# Editing a nanobody against a Streptomyces carrier domain

The starting design was a 120-residue nanobody (VHH) modelled on a carrier domain-containing protein from Streptomyces, possibly a single domain of it.

Target sequence: MTAEAPITQRAISAVVQASIASELGLPEEERVDRRTAFVDLGLDSAALIGLAGAVTEELGFEVPTEWLFDHPTVHSLSAFLADALAAPEPARG

Starting design: QVQLVESGGALVQPGGSLRLSCAASGFTFSGSYTSWYRQAPGKEREWVAAIYGKRGSTSYEDSVKGRFTISRDDARNTVYLQMNSLKPEDTAVYYCARVDTVPLRLVHYWGQGTQVTVSS

Backbone model:
Amino acid sequence: MTAEAPITQRAISAVVQASIASELGLPEEERVDRRTAFVDLGLDSAALIGLAGAVTEELGFEVPTEWLFDHPTVHSLSAFLADALAAPEPARG
Amino acid sequence: QVQLVESGGALVQPGGSLRLSCAASGFTFSGSYTSWYRQAPGKEREWVAAIYGKRGSTSYEDSVKGRFTISRDDARNTVYLQMNSLKPEDTAVYYCARVDTVPLRLVHYWGQGTQVTVSS
Repeated sequence: MTAEAPITQRAISAVVQASIASELGLPEEERVDRRTAFVDLGLDSAALIGLAGAVTEELGFEVPTEWLFDHPTVHSLSAFLADALAAPEPARG
Repeated sequence: QVQLVESGGALVQPGGSLRLSCAASGFTFSGSYTSWYRQAPGKEREWVAAIYGKRGSTSYEDSVKGRFTISRDDARNTVYLQMNSLKPEDTAVYYCARVDTVPLRLVHYWGQGTQVTVSS
């Protein structure tokens, strides 16, 4: 029960995919492959910084560029973020 | 520091409506990942709804879709949960939460909660 994600991995994947498509100048309907490394999709270092910023704006919490290197595909990044959002601590001040 | 204060919880009959409020101090809601959770007696806290990003995207747990609406008033720095068609199963303490980033993980900041009771 406590393992259910507040936002689904699928929804996060869609945000990341749309942000990548925008960085690469691709049509909005084009599905970016979820398991290809960002660098192999054609994202250079400047584009990865831009991607981290775009995802931050869409989700509403900072996504450091470092996390894109640690989780370098749409699939792994979205799984990490979904899992991180699903594990709230008990209430305390 | 960061504080969240929920209000608006009440006793209400099945089929009724209620609006919860979450007021913030020490930060602004605009753009932030903010959510409502609930905890019924004897159960673990469960996620209900979220509003996030500058566009104010929303997401809902399946059992509340179509009945609950999360919204944000940036001028009042307040997040709302409009609850319609309330059922006894909605009885719980409702918590507002904000997500923030620390070096290796996400953390949640919680309010103290507001009690909603749906009973005949």

All structures and binding effects here were computed, not measured. Numbering is sequential along each chain rather than by an antibody scheme, and edits always name binder residues.

In the starting model, binder Y33 in CDR1 and V99 and L106 in CDR3 gathered on the target's hydrophobic F61 and L85. Binder Y52 in CDR2 rested on target I7 and L59, while binder R55 formed a salt bridge with target E58. Hydrogen bonds linked binder Y33, K54 and T101 to the target backbone at G60, E57 and E62, respectively. Binder Y37, H108 and W110 surrounded target P88.

Each step was compared with the baseline, the best design up to that point.

## 1. G31N/Y52R

Think of G31N/Y52R as a large downgrade to predicted binding. Binder G31 had grazed target G60, and binder Y52 had covered target I7 and L59. The variant could not be placed reliably, so contacts did not reveal which edit was responsible. Neither was kept.

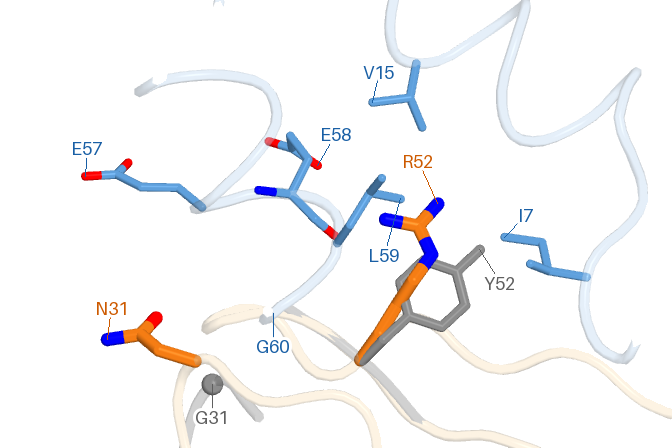
G31N/Y52R laid onto the earlier pose near target I7, L59 and G60, with old side chains gray, new ones orange and target residues blue. Here and below, any dashes link polar atoms that lie close in one sampled model; the discussion ignores those that don't recur across predictions.

## 2. V99F

Here was the deal with V99F: it was predicted to bind far worse. Valine had nestled against target F61 and L85, whereas phenylalanine gave no trustworthy pose. Both are hydrophobic, so the ring was probably too bulky. Valine stayed.

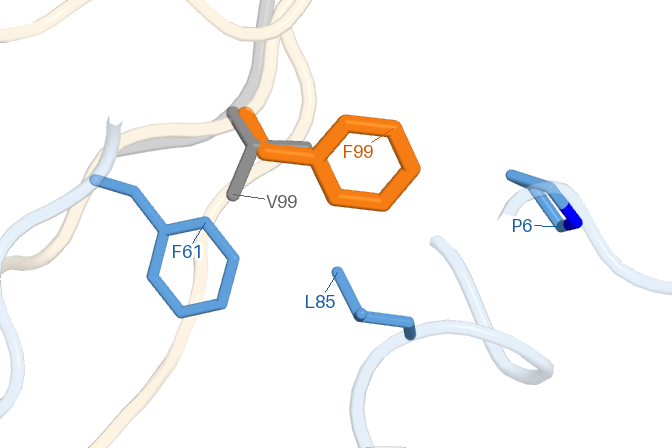
V99F beside target P6, F61 and L85.

## 3. Y33K/G53Q

The Y33K/G53Q variant was expected to associate far less readily than the baseline, and was dropped. Binder Y33 had lain on target F61 and L85, and binder G53 had skimmed target E57 through G60. No dependable pose emerged. A charge on the hydrophobic patch or crowding at position 53 could have been responsible.

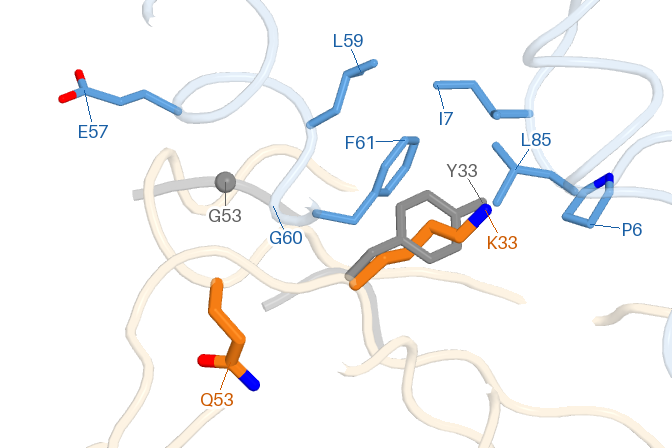
Y33K/G53Q laid onto the earlier pose near target E57, G60, F61 and L85.

## 4. Y52F/R105K

Y52F/R105K was evaluated for its predicted effect on binding, and the call was neutral. Phenylalanine retained tyrosine's contacts with target I7 and L59, suggesting that the hydroxyl was dispensable. In CDR3, binder R105 had brushed target W67, and its lysine replacement formed a salt bridge with target E89. The pair brought no net gain, so the baseline stood.

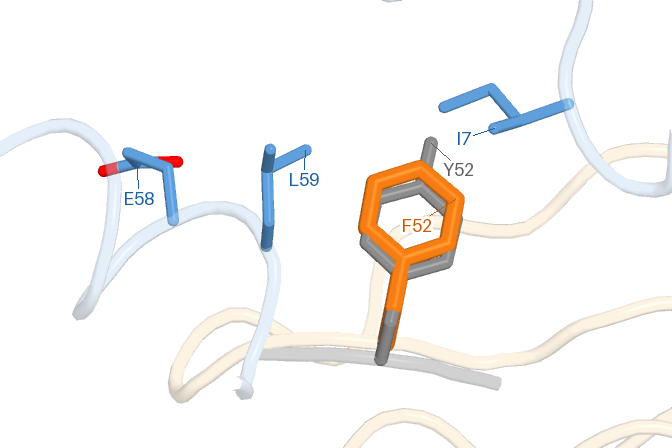
Y52F beside target I7, E58 and L59.

## 5. P103W/R105E

Where P103W/R105E was made, predicted affinity climbed. Both CDR3 positions had only glanced off target W67. Afterwards binder E105 still did, and binder W103 had no lasting contact, but binder L104 between them now packed against target P64. Replacing proline or reversing the charge may have reshaped the loop. Both edits entered the baseline.

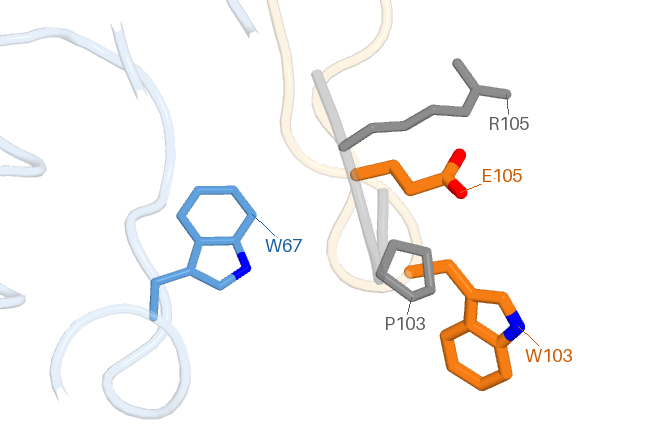
P103W/R105E beside target W67.

## 6. G53Y

Under G53Y, predicted affinity moved sharply downward. The tyrosine pressed on target E57 and G60, which glycine had merely skimmed. However, binder K54 lost its backbone hydrogen bond to target E57, and binder Y33 lost contact with target I7. The added bulk probably pushed CDR2 out of position. Glycine stayed.

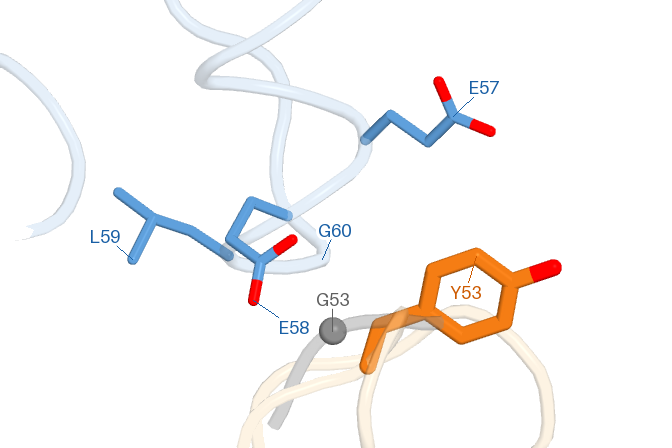
G53Y beside target E57, E58, L59 and G60.

## 7. Y52R/T101N

Think of Y52R/T101N as a downgrade to modelled binding. Arginine retained contact with target I7 and L59 and added a hydrogen bond to the target's E58 backbone. Asparagine preserved threonine's bond to the target's E62 backbone but lost the packing against target P64, perhaps for want of a methyl group. Neither edit was kept.

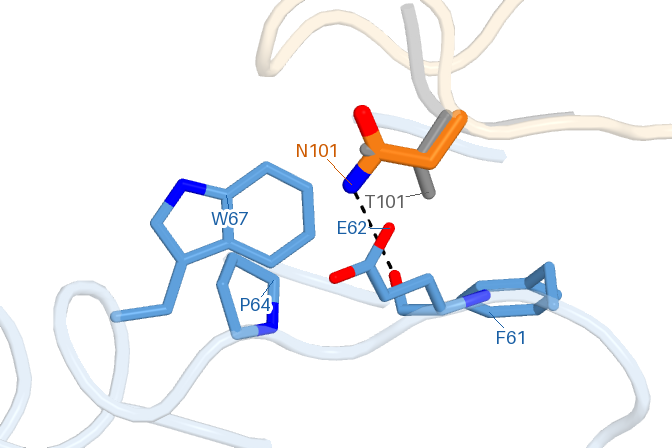
T101N beside target F61, E62, P64 and W67.

## 8. L106F

The story with L106F was that it bound worse in the prediction. Leucine had fitted among target F61, W67, A84 and L85. Phenylalanine touched all of these and reached target L81 as well, so the contacts alone did not explain the loss. A flat ring may have suited the space less well, and leucine stayed.

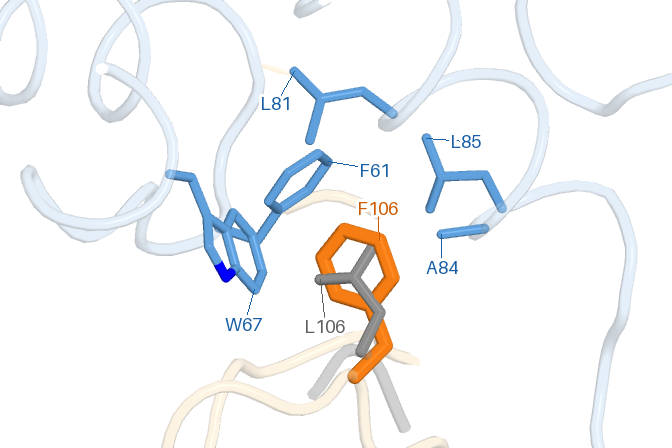
L106F among target F61, W67, L81, A84 and L85.

## 9. G53Y/H108I

The G53Y/H108I variant was predicted to associate far less readily than the baseline, and was discarded. Binder H108 had rested on target L85 and P88, but the variant had no convincing placement. G53Y had been very damaging alone, so little could be learned about the isoleucine.

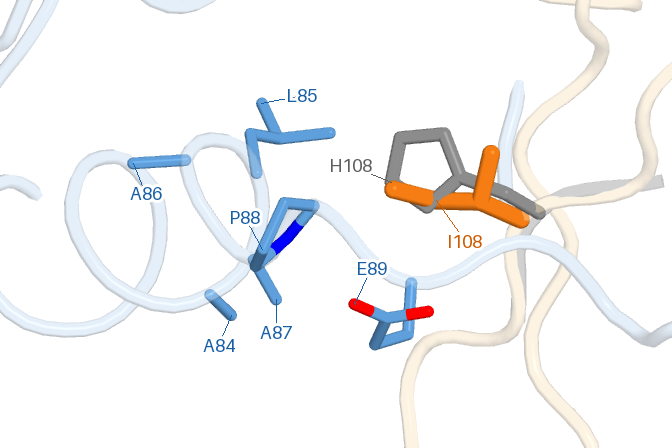
H108I beside target L85, P88 and E89.

## 10. E105F/L106N

When E105F/L106N was evaluated, the call on predicted binding was strongly unfavorable. The variant's pose was uncertain. Binder E105 had been peripheral, whereas binder L106 had occupied the hydrophobic patch around target F61 and W67. A polar amide there was the likelier cause, though it was not tested alone. The baseline stood.

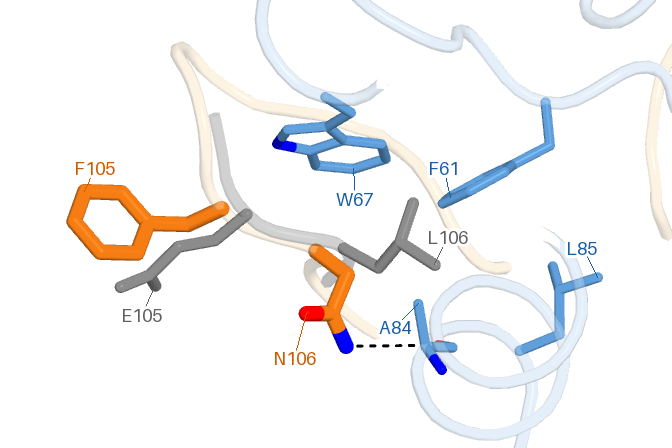
E105F/L106N beside target F61, W67, A84 and L85.

## 11. Y33F/H108W

Where Y33F/H108W was made, computed affinity climbed. Like the tyrosine, binder F33 contacted target P6, I7, F61 and L85 and shared a backbone hydrogen bond with target G60. Binder W108 kept histidine's contacts with target L85 and P88 and extended to target E89. The broader ring, the less polar position 33, or both may have helped. Both edits joined the baseline.

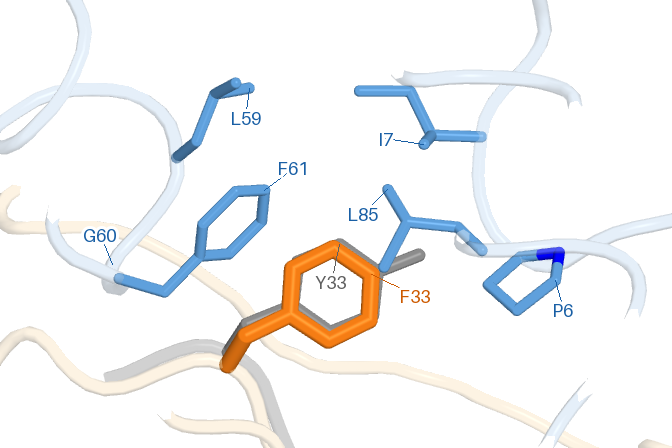
Y33F among target P6, I7, G60, F61 and L85.

## 12. S32T/L106Y

Under S32T/L106Y, modelled affinity moved downward. In CDR1, threonine stayed as marginal to target L59 and G60 as serine had been. Binder Y106 lacked leucine's contact with target L85, and binder W108 lost target E89, although binder W110 gained target P90. As in step 8, a ring at 106 seemed a poor fit. Neither edit was kept.

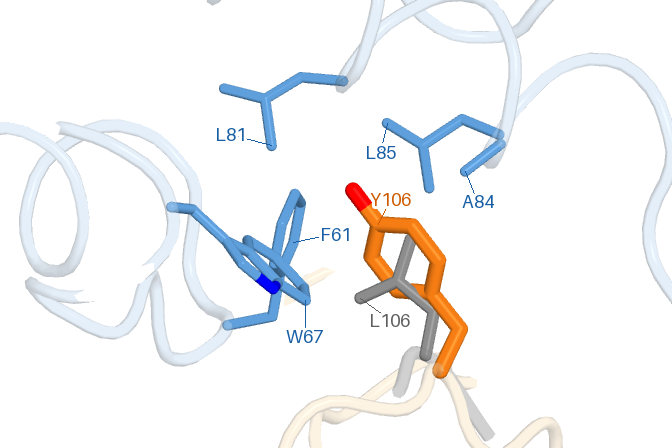
L106Y among target F61, W67, L81, A84 and L85.

## 13. L104F

Think of L104F as a neutral edit for predicted binding. Either CDR3 side chain lay against target P64 and E66, and the hydrogen bond from its backbone to target W67 persisted. The site apparently had room for a ring but gained nothing from it. Leucine stayed.

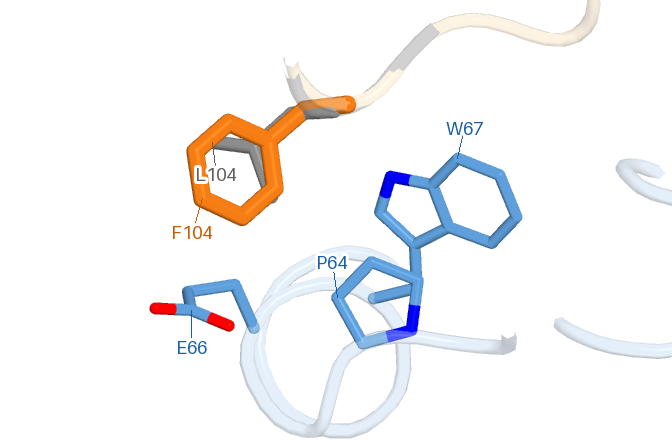
L104F beside target P64, E66 and W67.

## 14. Y52R

Here was the deal with Y52R alone: it was predicted to bind about the same, and was not kept. Arginine held target I7 but lost target L59, while binder F33 gained packing on target G60 and binder W110 on target P90. This tolerance cast suspicion on the partner edits in steps 1 and 7, although the baseline had since changed.

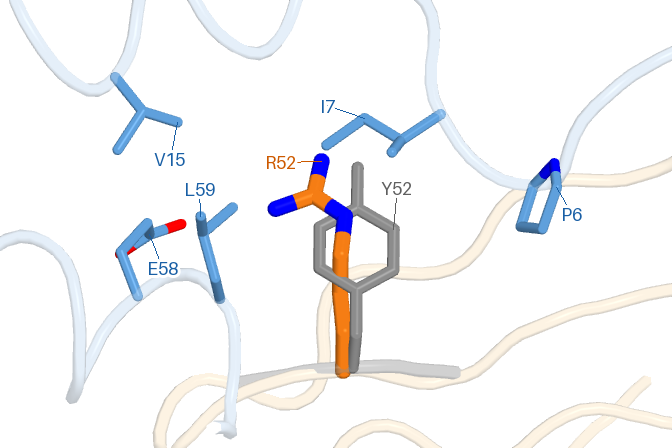
Y52R beside target P6, I7, E58 and L59.

## 15. F29R

The F29R variant was predicted to associate more readily than the baseline, and replaced it. In CDR1, phenylalanine had made no persistent contact. Arginine lay against target G60 and F61, and binder A50 gained contact with target P6. No salt bridge appeared, so the benefit may have come from arginine's length and flexibility.

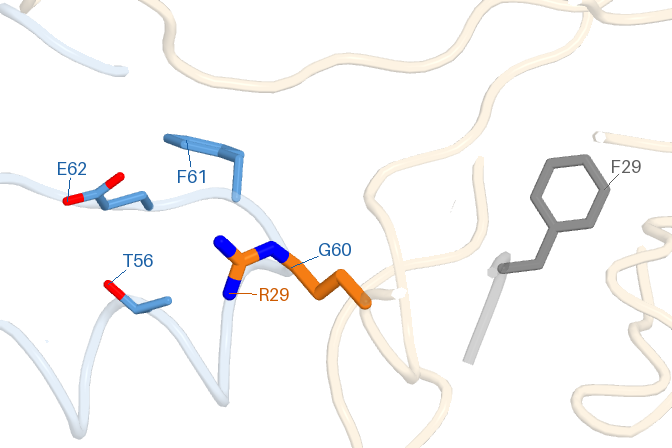
F29R, with the old binder laid onto the new pose, near target T56, G60, F61 and E62.

## 16. G31L

G31L was evaluated for its effect on computed binding, and the call was neutral. Leucine packed against target E57 and G60, where glycine had hardly engaged, and binder K54 gained a salt bridge with target E58. However, target G60 lost its contact with binder R29 and its backbone hydrogen bond with binder F33. Gains and losses apparently cancelled, and glycine stayed.

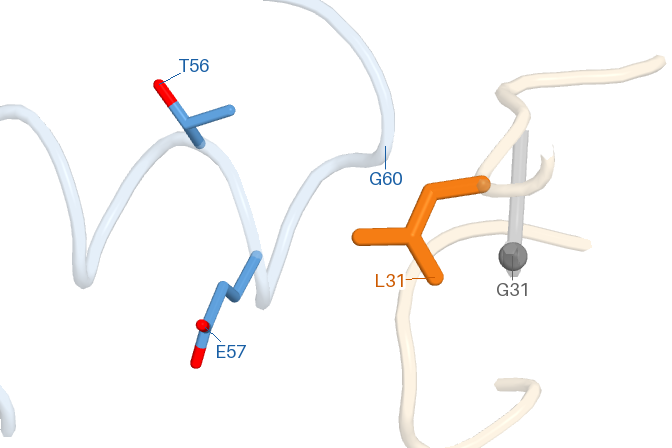
G31L beside target T56, E57 and G60.

## The final design

The best design came from step 15 and carried F29R/Y33F/P103W/R105E/H108W. It was predicted to bind far better than the start, with a confidently modelled interface.

Final sequence: QVQLVESGGALVQPGGSLRLSCAASGFTRSGSFTSWYRQAPGKEREWVAAIYGKRGSTSYEDSVKGRFTISRDDARNTVYLQMNSLKPEDTAVYYCARVDTVWLELVWYWGQGTQVTVSS

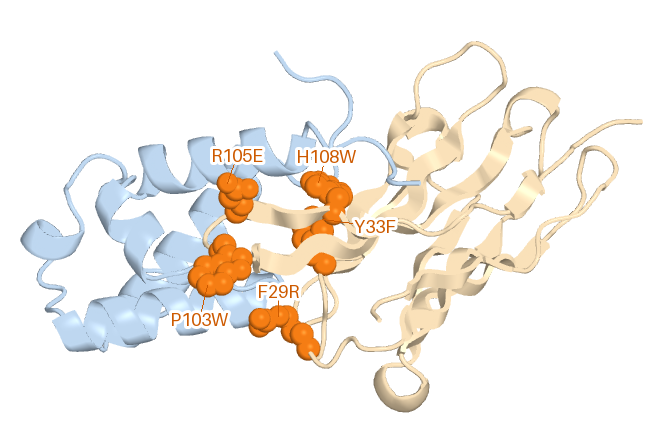
The final complex, with the target pale blue, the binder pale orange and side chains that differ from the start as orange spheres.

## What this target wants from a binder

The predictions favored closely fitted hydrophobic side chains over target F61, W67 and L85: an aromatic at binder position 33, valine at 99 and leucine at 106. Around target P88 they favored aromatics, with binder W108, gained together with F33, joining Y37 and W110.

They also favored keeping the hydrogen bonds to the target backbone at E57, G60 and E62, with glycine at binder 53 and probably threonine at 101. At the binder's edges, arginine at 29 and the W103/E105 pair helped, while position 52 tolerated phenylalanine or arginine and 104 tolerated phenylalanine.

The predictions argued against bulk at binder 53 and 99, rings at 106 and, less certainly, lysine at 33 or asparagine at 106. New contacts offered no predicted benefit when they displaced existing backbone hydrogen bonds.